# Antibody swaps against a Streptomyces phosphopantetheine-binding protein

The serine of an Asp-Ser-Leu motif, where carrier proteins typically receive their phosphopantetheine arm, marked the site on this phosphopantetheine-binding protein from Streptomyces. The binder was an antibody Fv. Every complex described here was modelled, and every binding outcome was a prediction, not a measurement.

Target sequence: MYETLSRLLVQEFGISSDLVHPQSTARALEMDSLSLAELTVMITERTGLRFDEGGVTLDSTLEDIATHFVPSGEGTSPHGDSMPSVLE

Starting antibody: VH: EVQLVESGGGLVQPGRSLRLSCTASGFTSTPIIISWVRQAPGKGLEWVAEILYFGNFIHTEYAESVKGRFTISRDDSKSIVYLQMNSLRTEDTALYYCTRSIYEKLPGSGRWYTAMDVWGKGTTVTVSS VL: DIQMTQSPSSVSASVGDRVTITCRASQSISSFLNWYQQKPGKAPKLLIYAASKLQSGVPSRFSGSGSGTDFTLTISSLQPEDFASYFCQQTNKPPWTFGGGTKVEME

Numbering runs sequentially along each chain, and antibody residues are labelled heavy or light. At the start, heavy Ile33, Leu52, Tyr103 and Trp112 surrounded target Leu34. Heavy Phe57 lay against target Leu36, Ala37, Thr40 and Phe51, while heavy Lys105 formed a salt bridge with target Glu38. Each design was built on, and compared with, the best so far, called the incumbent.

## Heavy Tyr103→Trp

Heavy Tyr103→Trp, in CDR-H3, was predicted to impair binding. The tyrosine had rested against target Leu34, whereas the tryptophan only grazed it. The antibody shifted, and heavy Phe54 lost target Met83. The larger ring probably fitted poorly among the side chains around the leucine, and the starting antibody remained the incumbent.

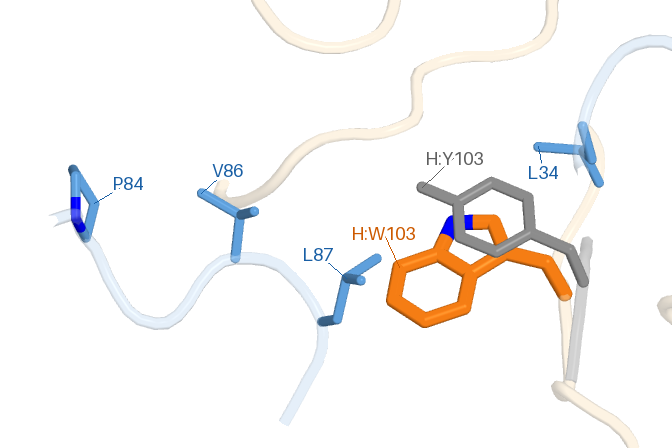
Heavy Tyr103→Trp, with the old side chain in gray, the new one in orange, and target Leu34, Pro84, Val86 and Leu87 in blue. Dashes in these pictures mark polar contacts in a single prediction; the text counts only contacts that most of the models share.

## Heavy Pro31→Ile and Gly55→Leu

With heavy Pro31→Ile in CDR-H1 and Gly55→Leu in CDR-H2, computed binding went down. The proline had contacted target Met83 and Pro84, and the glycine had brushed target His79 and Asp81. The new complex could not be modelled reliably, so contacts offered no explanation. Proline and glycine both influence loop shape, and either swap might have disturbed it. Neither was kept.

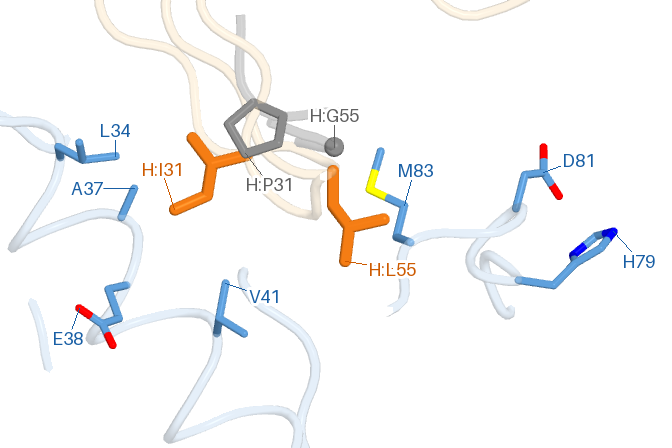
Heavy Pro31→Ile and Gly55→Leu, shown with target residues including Leu34, His79, Asp81 and Met83.

## Heavy Gly110→Tyr and Trp112→Lys

The CDR-H3 pair heavy Gly110→Tyr and Trp112→Lys was expected to reduce affinity. The glycine had lightly touched target Glu12, Phe13 and Ser35. The tryptophan had covered target Leu34, Glu38 and Met83 and hydrogen-bonded to that glutamate. No dependable pose emerged, leaving crowding by tyrosine and loss of the tryptophan ring as untested explanations. The incumbent stayed.

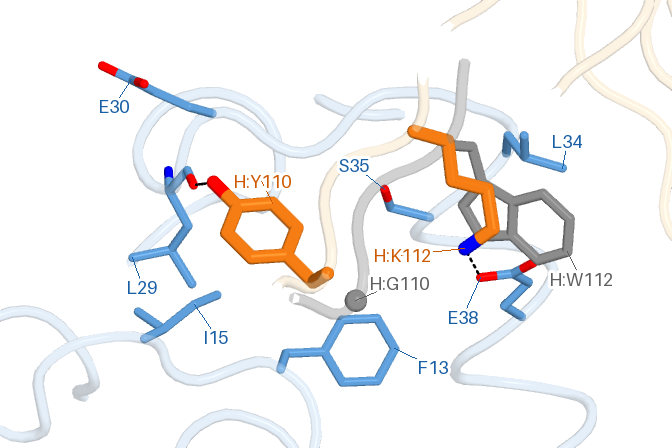
Heavy Gly110→Tyr and Trp112→Lys, with target residues including Phe13, Leu34, Ser35 and Glu38.

## Heavy Gly110→Ala and light Lys93→Asn

Heavy Gly110→Ala, together with light Lys93→Asn in CDR-L3, was predicted to improve binding. Where glycine had made only glancing contact, alanine nestled against target Phe13, Ile15 and Met31, and its backbone hydrogen-bonded to target Ser35. The light chain position merely traded a faint contact with target Glu30 for one with Arg27.

A methyl group filling a small hydrophobic hollow seemed the likelier cause, although the swaps were not tested separately. Both entered the new incumbent.

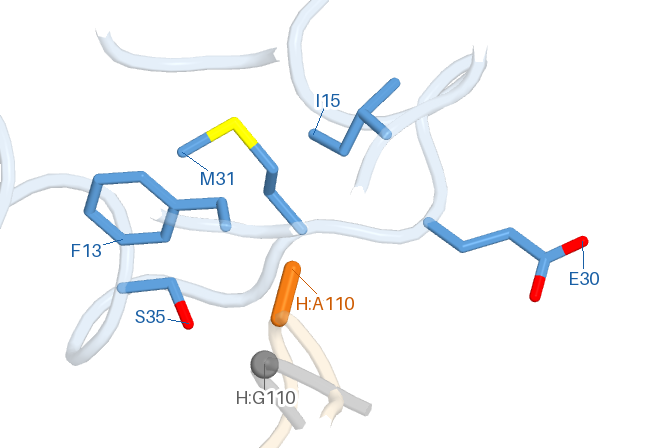
Heavy Gly110→Ala, with the old binder laid onto the new pose beside target Phe13, Ile15, Glu30, Met31 and Ser35.

## Heavy Trp112→His

After heavy Trp112→His, computed binding went up. In the incumbent, the tryptophan lay against target Asp32, Leu34 and Ser35, with a hydrogen bond from its backbone to the aspartate. Histidine preserved all of this and added a side-chain hydrogen bond to the same residue. A compact polar ring plausibly suited this acidic spot.

The pose also moved, bringing heavy Phe54 onto target Glu38 and heavy Asn56 onto target Phe51. Heavy Ile33 left target Leu34, and the salt bridges from heavy Lys105 to target Glu38 and heavy Arg111 to target Asp32 broke. The histidine was carried forward despite those losses.

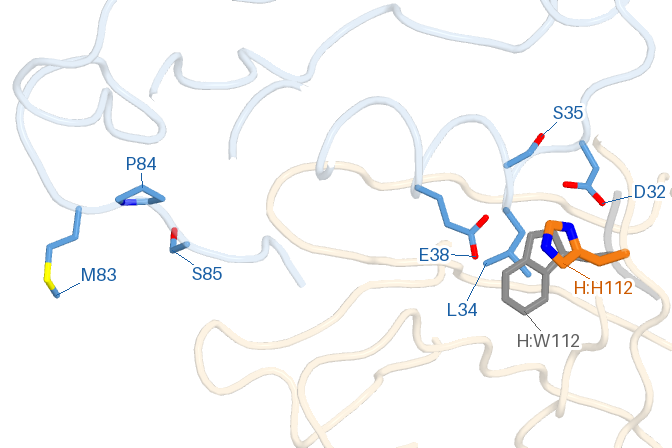
Heavy Trp112→His, with target residues including Asp32, Leu34, Ser35 and Glu38.

## Heavy Asn56→Ser and Arg111→Gln

Heavy Asn56→Ser in CDR-H2 and Arg111→Gln in CDR-H3 left computed binding about level. The asparagine had leaned on target Phe51 and hydrogen-bonded to its backbone, while the shorter serine only skimmed target Phe51 and Glu53. Glutamine, like arginine, stayed loosely near target Glu30 and Asp32. In the shifted pose, heavy His112 gained a hydrogen bond to target Glu38, perhaps offsetting the loss. Neither swap was adopted.

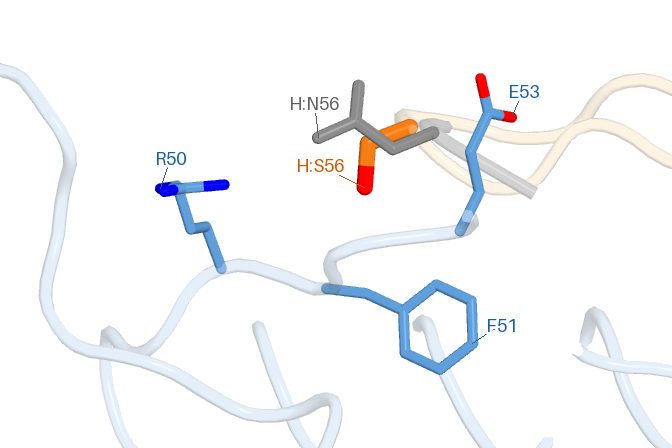
Heavy Asn56→Ser beside target Arg50, Phe51 and Glu53.

## Heavy Asn56→Asp

Heavy Asn56→Asp made little difference to predicted affinity. Aspartate, similar in shape to asparagine, retained both the packing on target Phe51 and the hydrogen bond to its backbone. The antibody shifted, and heavy Arg111 settled against target Glu30 and Asp32. A negative charge appeared tolerable here but offered no advantage, so the incumbent stood.

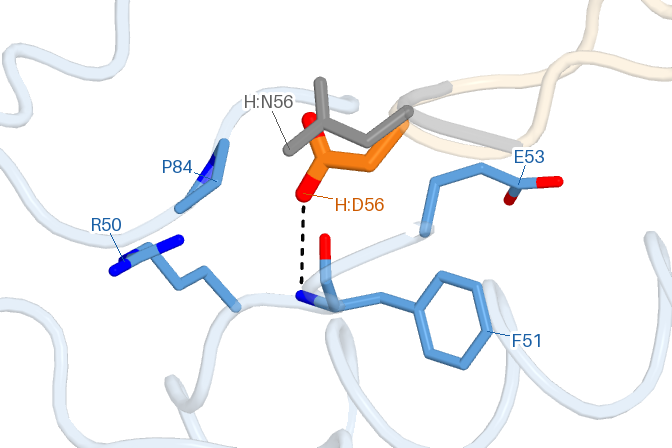
Heavy Asn56→Asp with target Arg50, Phe51, Glu53 and Pro84.

## Heavy Phe54→Ala and Lys105→Arg

Combining heavy Phe54→Ala in CDR-H2 with Lys105→Arg in CDR-H3 was expected to enhance affinity. The lysine had hardly reached target Glu12 and Phe13. Arginine hydrogen-bonded to the backbone of the first, packed against the second and formed a salt bridge with target Glu38. Its broad guanidinium group can serve several partners at once.

Alanine gave up most of the phenylalanine's contact with target Ala37, Glu38 and Val41. As the pose adjusted, however, heavy Pro31 moved onto target Ala37 and Glu38, and heavy Ile33 regained target Leu34. Either the arginine's contacts or this repacking could have been responsible, and both swaps joined the incumbent.

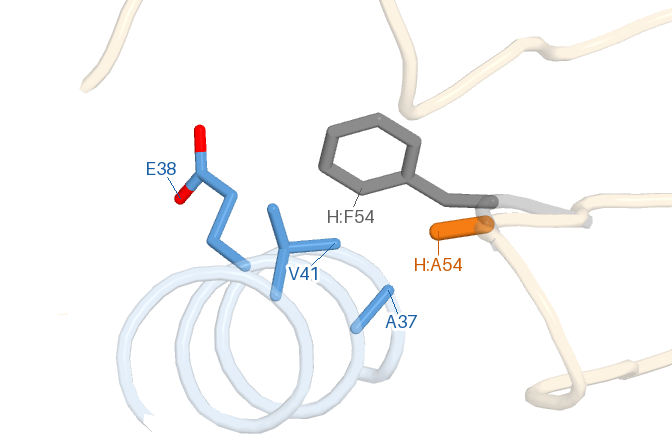
Heavy Phe54→Ala facing target Ala37, Glu38 and Val41.

## Heavy Arg111→Tyr

The design carrying heavy Arg111→Tyr was roughly equal to the incumbent by the score. Arginine had brushed target Glu30, Asp32 and Ser35, whereas tyrosine lay against target Met31 and Asp32. The closer contact brought no predicted benefit, for reasons the structure did not reveal, and arginine was retained.

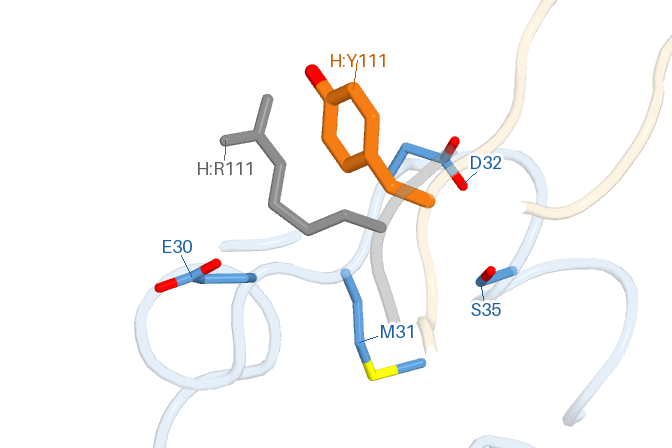
Heavy Arg111→Tyr alongside target Glu30, Met31, Asp32 and Ser35.

## Heavy Ile33→Leu and Phe57→Leu

Heavy Ile33→Leu in CDR-H1 and Phe57→Leu in CDR-H2 gave a design that was inferior by the score. Leucine at heavy position 57 still reached target Leu36, Ala37 and Phe51. At heavy position 33, firm contact with target Leu34 became marginal, and heavy Pro31 lost that residue too. Isoleucine's branching may have fitted better, though removing the aromatic ring could also have mattered. Both swaps were dropped.

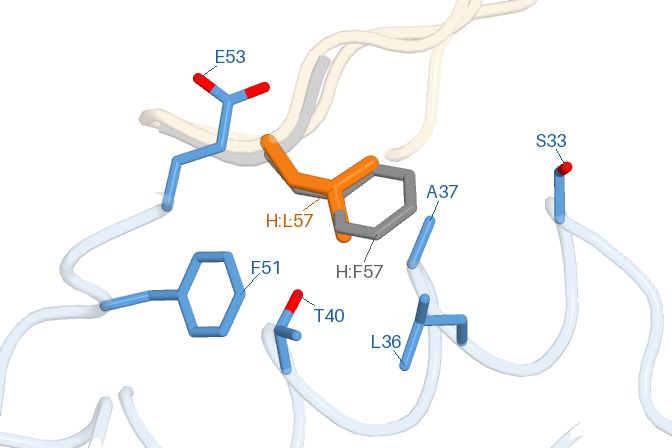
Heavy Phe57→Leu, with target residues including Leu36, Ala37, Thr40 and Phe51.

## Heavy Phe57→Met and Tyr103→Phe

Heavy Phe57→Met with Tyr103→Phe was predicted to impair binding. Methionine held target Leu36 and Ala37 but lost Phe51, while the new phenylalanine preserved the tyrosine's contact with target Leu34. Elsewhere, heavy Ala110 came away from target Phe13 and Ile15.

Heavy Ile58 gained a backbone hydrogen bond to target Glu53, and heavy Arg111 met target Glu30. These additions apparently did not repay the lost hydrophobic packing, and the incumbent was unchanged.

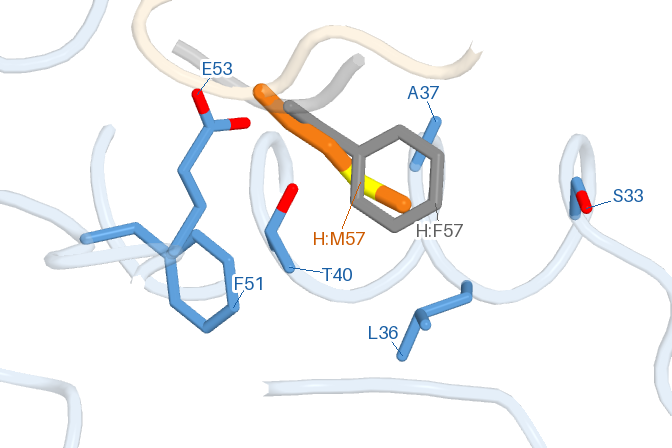
Heavy Phe57→Met, with target residues including Leu36, Ala37, Phe51 and Glu53.

## Heavy Ile33→Ser and Phe57→Met

When heavy Ile33→Ser accompanied Phe57→Met, computed binding went down sharply. Serine made no lasting contact where isoleucine had met target Leu34, and methionine kept target Ala37 and Phe51 but lost Leu36. The antibody shifted, taking heavy Pro31 off target Ala37 and Glu38. Weakening neighbouring hydrophobic contacts together probably explained the large decline, and the design was set aside.

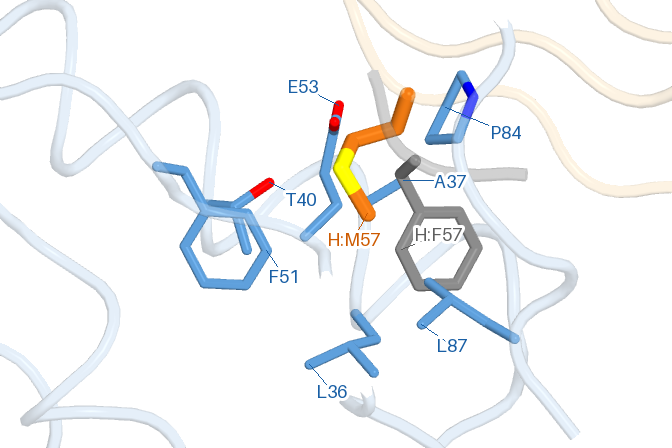
Heavy Phe57→Met, with target residues including Leu36, Ala37, Phe51, Pro84 and Leu87.

## Heavy Thr30→Asp and Ala54→Tyr

Heavy Thr30→Asp in CDR-H1, paired with Ala54→Tyr, was expected to leave affinity much as it was. Aspartate lost the threonine's faint contact with target Val41. Tyrosine covered target Ala37, Glu38 and Val41, but heavy Pro31 lost the first two and heavy Ile33 lost target Leu34. The ring seemed to exchange one packing arrangement for another. Neither swap was carried forward.

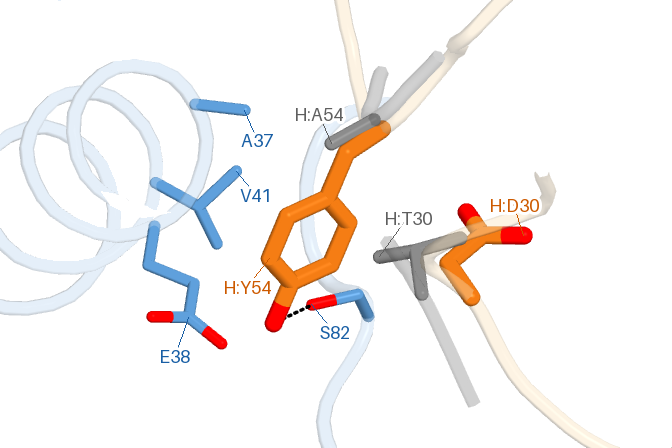
Heavy Thr30→Asp and Ala54→Tyr with target Ala37, Glu38, Val41 and Ser82.

## Heavy Gly108→Ser and His112→Ile

The CDR-H3 swaps heavy Gly108→Ser and His112→Ile were predicted to impair binding severely. Isoleucine still contacted target Leu34 and Ser35 and lay against Glu38, but the histidine's hydrogen bonds to target Asp32 and Glu38 were gone. Serine grazed target Phe13 and Gly14, where the glycine had made no stable contact.

In the altered pose, heavy Ser109 formed a hydrogen bond between its backbone and that of target Phe13, while heavy Ala110 lost its packing on that residue. A nonpolar side chain between two carboxylates was a plausible cause, though it was not tested alone. The incumbent stayed.

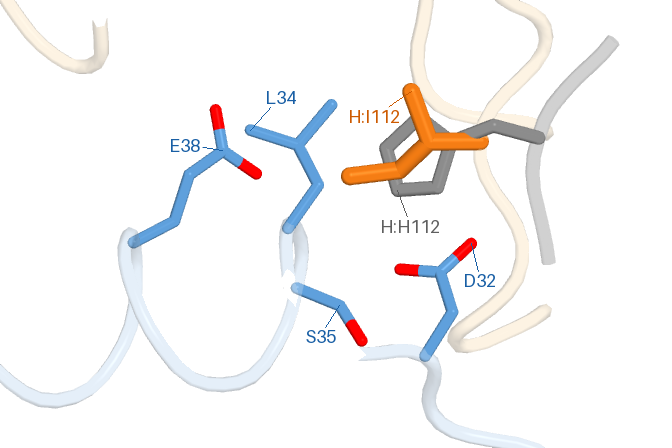
Heavy His112→Ile among target Asp32, Leu34, Ser35 and Glu38.

## Heavy Ala54→Phe and Ile58→Arg

Heavy Ala54→Phe and Ile58→Arg, both in CDR-H2, were expected to reduce affinity. Alanine had lightly touched target Ala37 and Val41, and phenylalanine packed only against the valine. Arginine found no steady partner, although the isoleucine had bordered target Glu53. The pose moved and heavy Pro31 lost target Glu38. The contacts did not show which swap was responsible, and neither was kept.

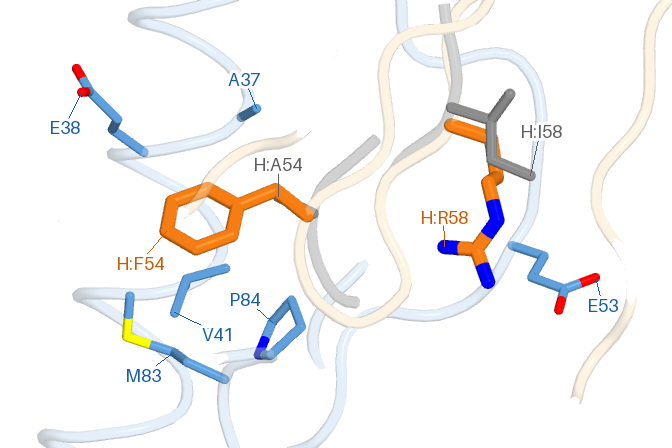
Heavy Ala54→Phe and Ile58→Arg, with target residues including Ala37, Glu38, Val41 and Glu53.

## Heavy Phe57→Gly and Ile58→Val

With heavy Phe57→Gly and Ile58→Val, the design was far inferior by the score. Glycine surrendered all packing against target Leu36, Ala37 and Phe51, and valine lost the slight contact with target Glu53. The antibody shifted, and heavy Ala110 left target Ile15. Uncovering the hydrophobic patch was the likeliest cause, perhaps compounded by a more flexible loop. Both swaps were discarded.

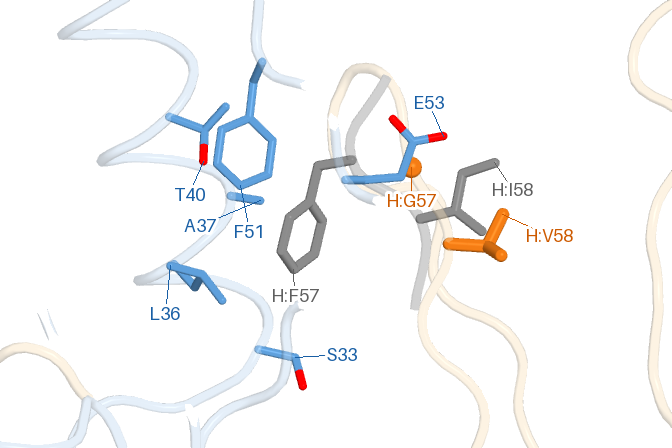
Heavy Phe57→Gly and Ile58→Val, with target residues including Leu36, Ala37, Phe51 and Glu53.

## The final design and what the predictions favored

The best design carried heavy Phe54→Ala, Lys105→Arg, Gly110→Ala and Trp112→His, plus light Lys93→Asn. It was far superior to the start by the score, and its interface was modelled with confidence.

Final sequence: VH: EVQLVESGGGLVQPGRSLRLSCTASGFTSTPIIISWVRQAPGKGLEWVAEILYAGNFIHTEYAESVKGRFTISRDDSKSIVYLQMNSLRTEDTALYYCTRSIYERLPGSARHYTAMDVWGKGTTVTVSS VL: DIQMTQSPSSVSASVGDRVTITCRASQSISSFLNWYQQKPGKAPKLLIYAASKLQSGVPSRFSGSGSGTDFTLTISSLQPEDFASYFCQQTNNPPWTFGGGTKVEME

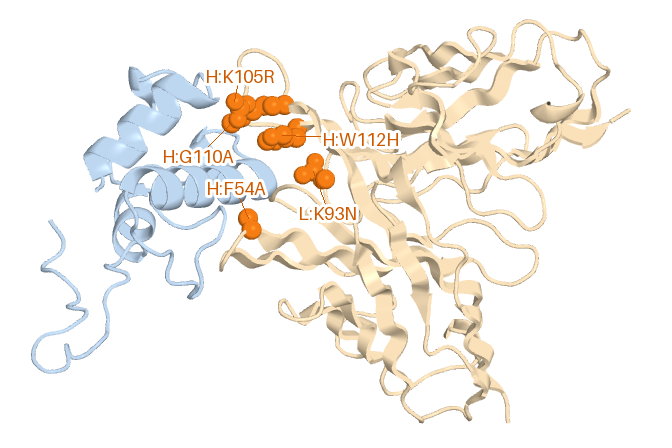
The whole final complex, with the target in pale blue, the binder in pale orange and side chains that differ from the start as orange spheres.

The predictions favored a heavy chain interface built around the helix bearing target Leu34. Heavy Pro31, Ile33, Leu52 and Tyr103 enclosed that leucine, and heavy His59 hydrogen-bonded to target Ser33. An aromatic heavy Phe57 covered target Leu36, Ala37 and Phe51, while a small heavy Ala110 fitted against target Phe13, Ile15 and Met31.

For target Asp32 and Glu38, the models preferred well-placed hydrogen-bond donors. Heavy His112 reached both and was the only improvement tested alone, while heavy Arg105 supplied a salt bridge to the glutamate. Heavy positions 56 and 111 tolerated the alternatives tried, and heavy position 54 showed no simple size preference.

The predictions argued against enlarging heavy Tyr103 to tryptophan. On the less direct evidence of paired swaps, they also argued against replacing heavy Ile33 or Phe57, adding bulk at heavy Pro31, Gly55 or position 110, and putting isoleucine or lysine at heavy position 112.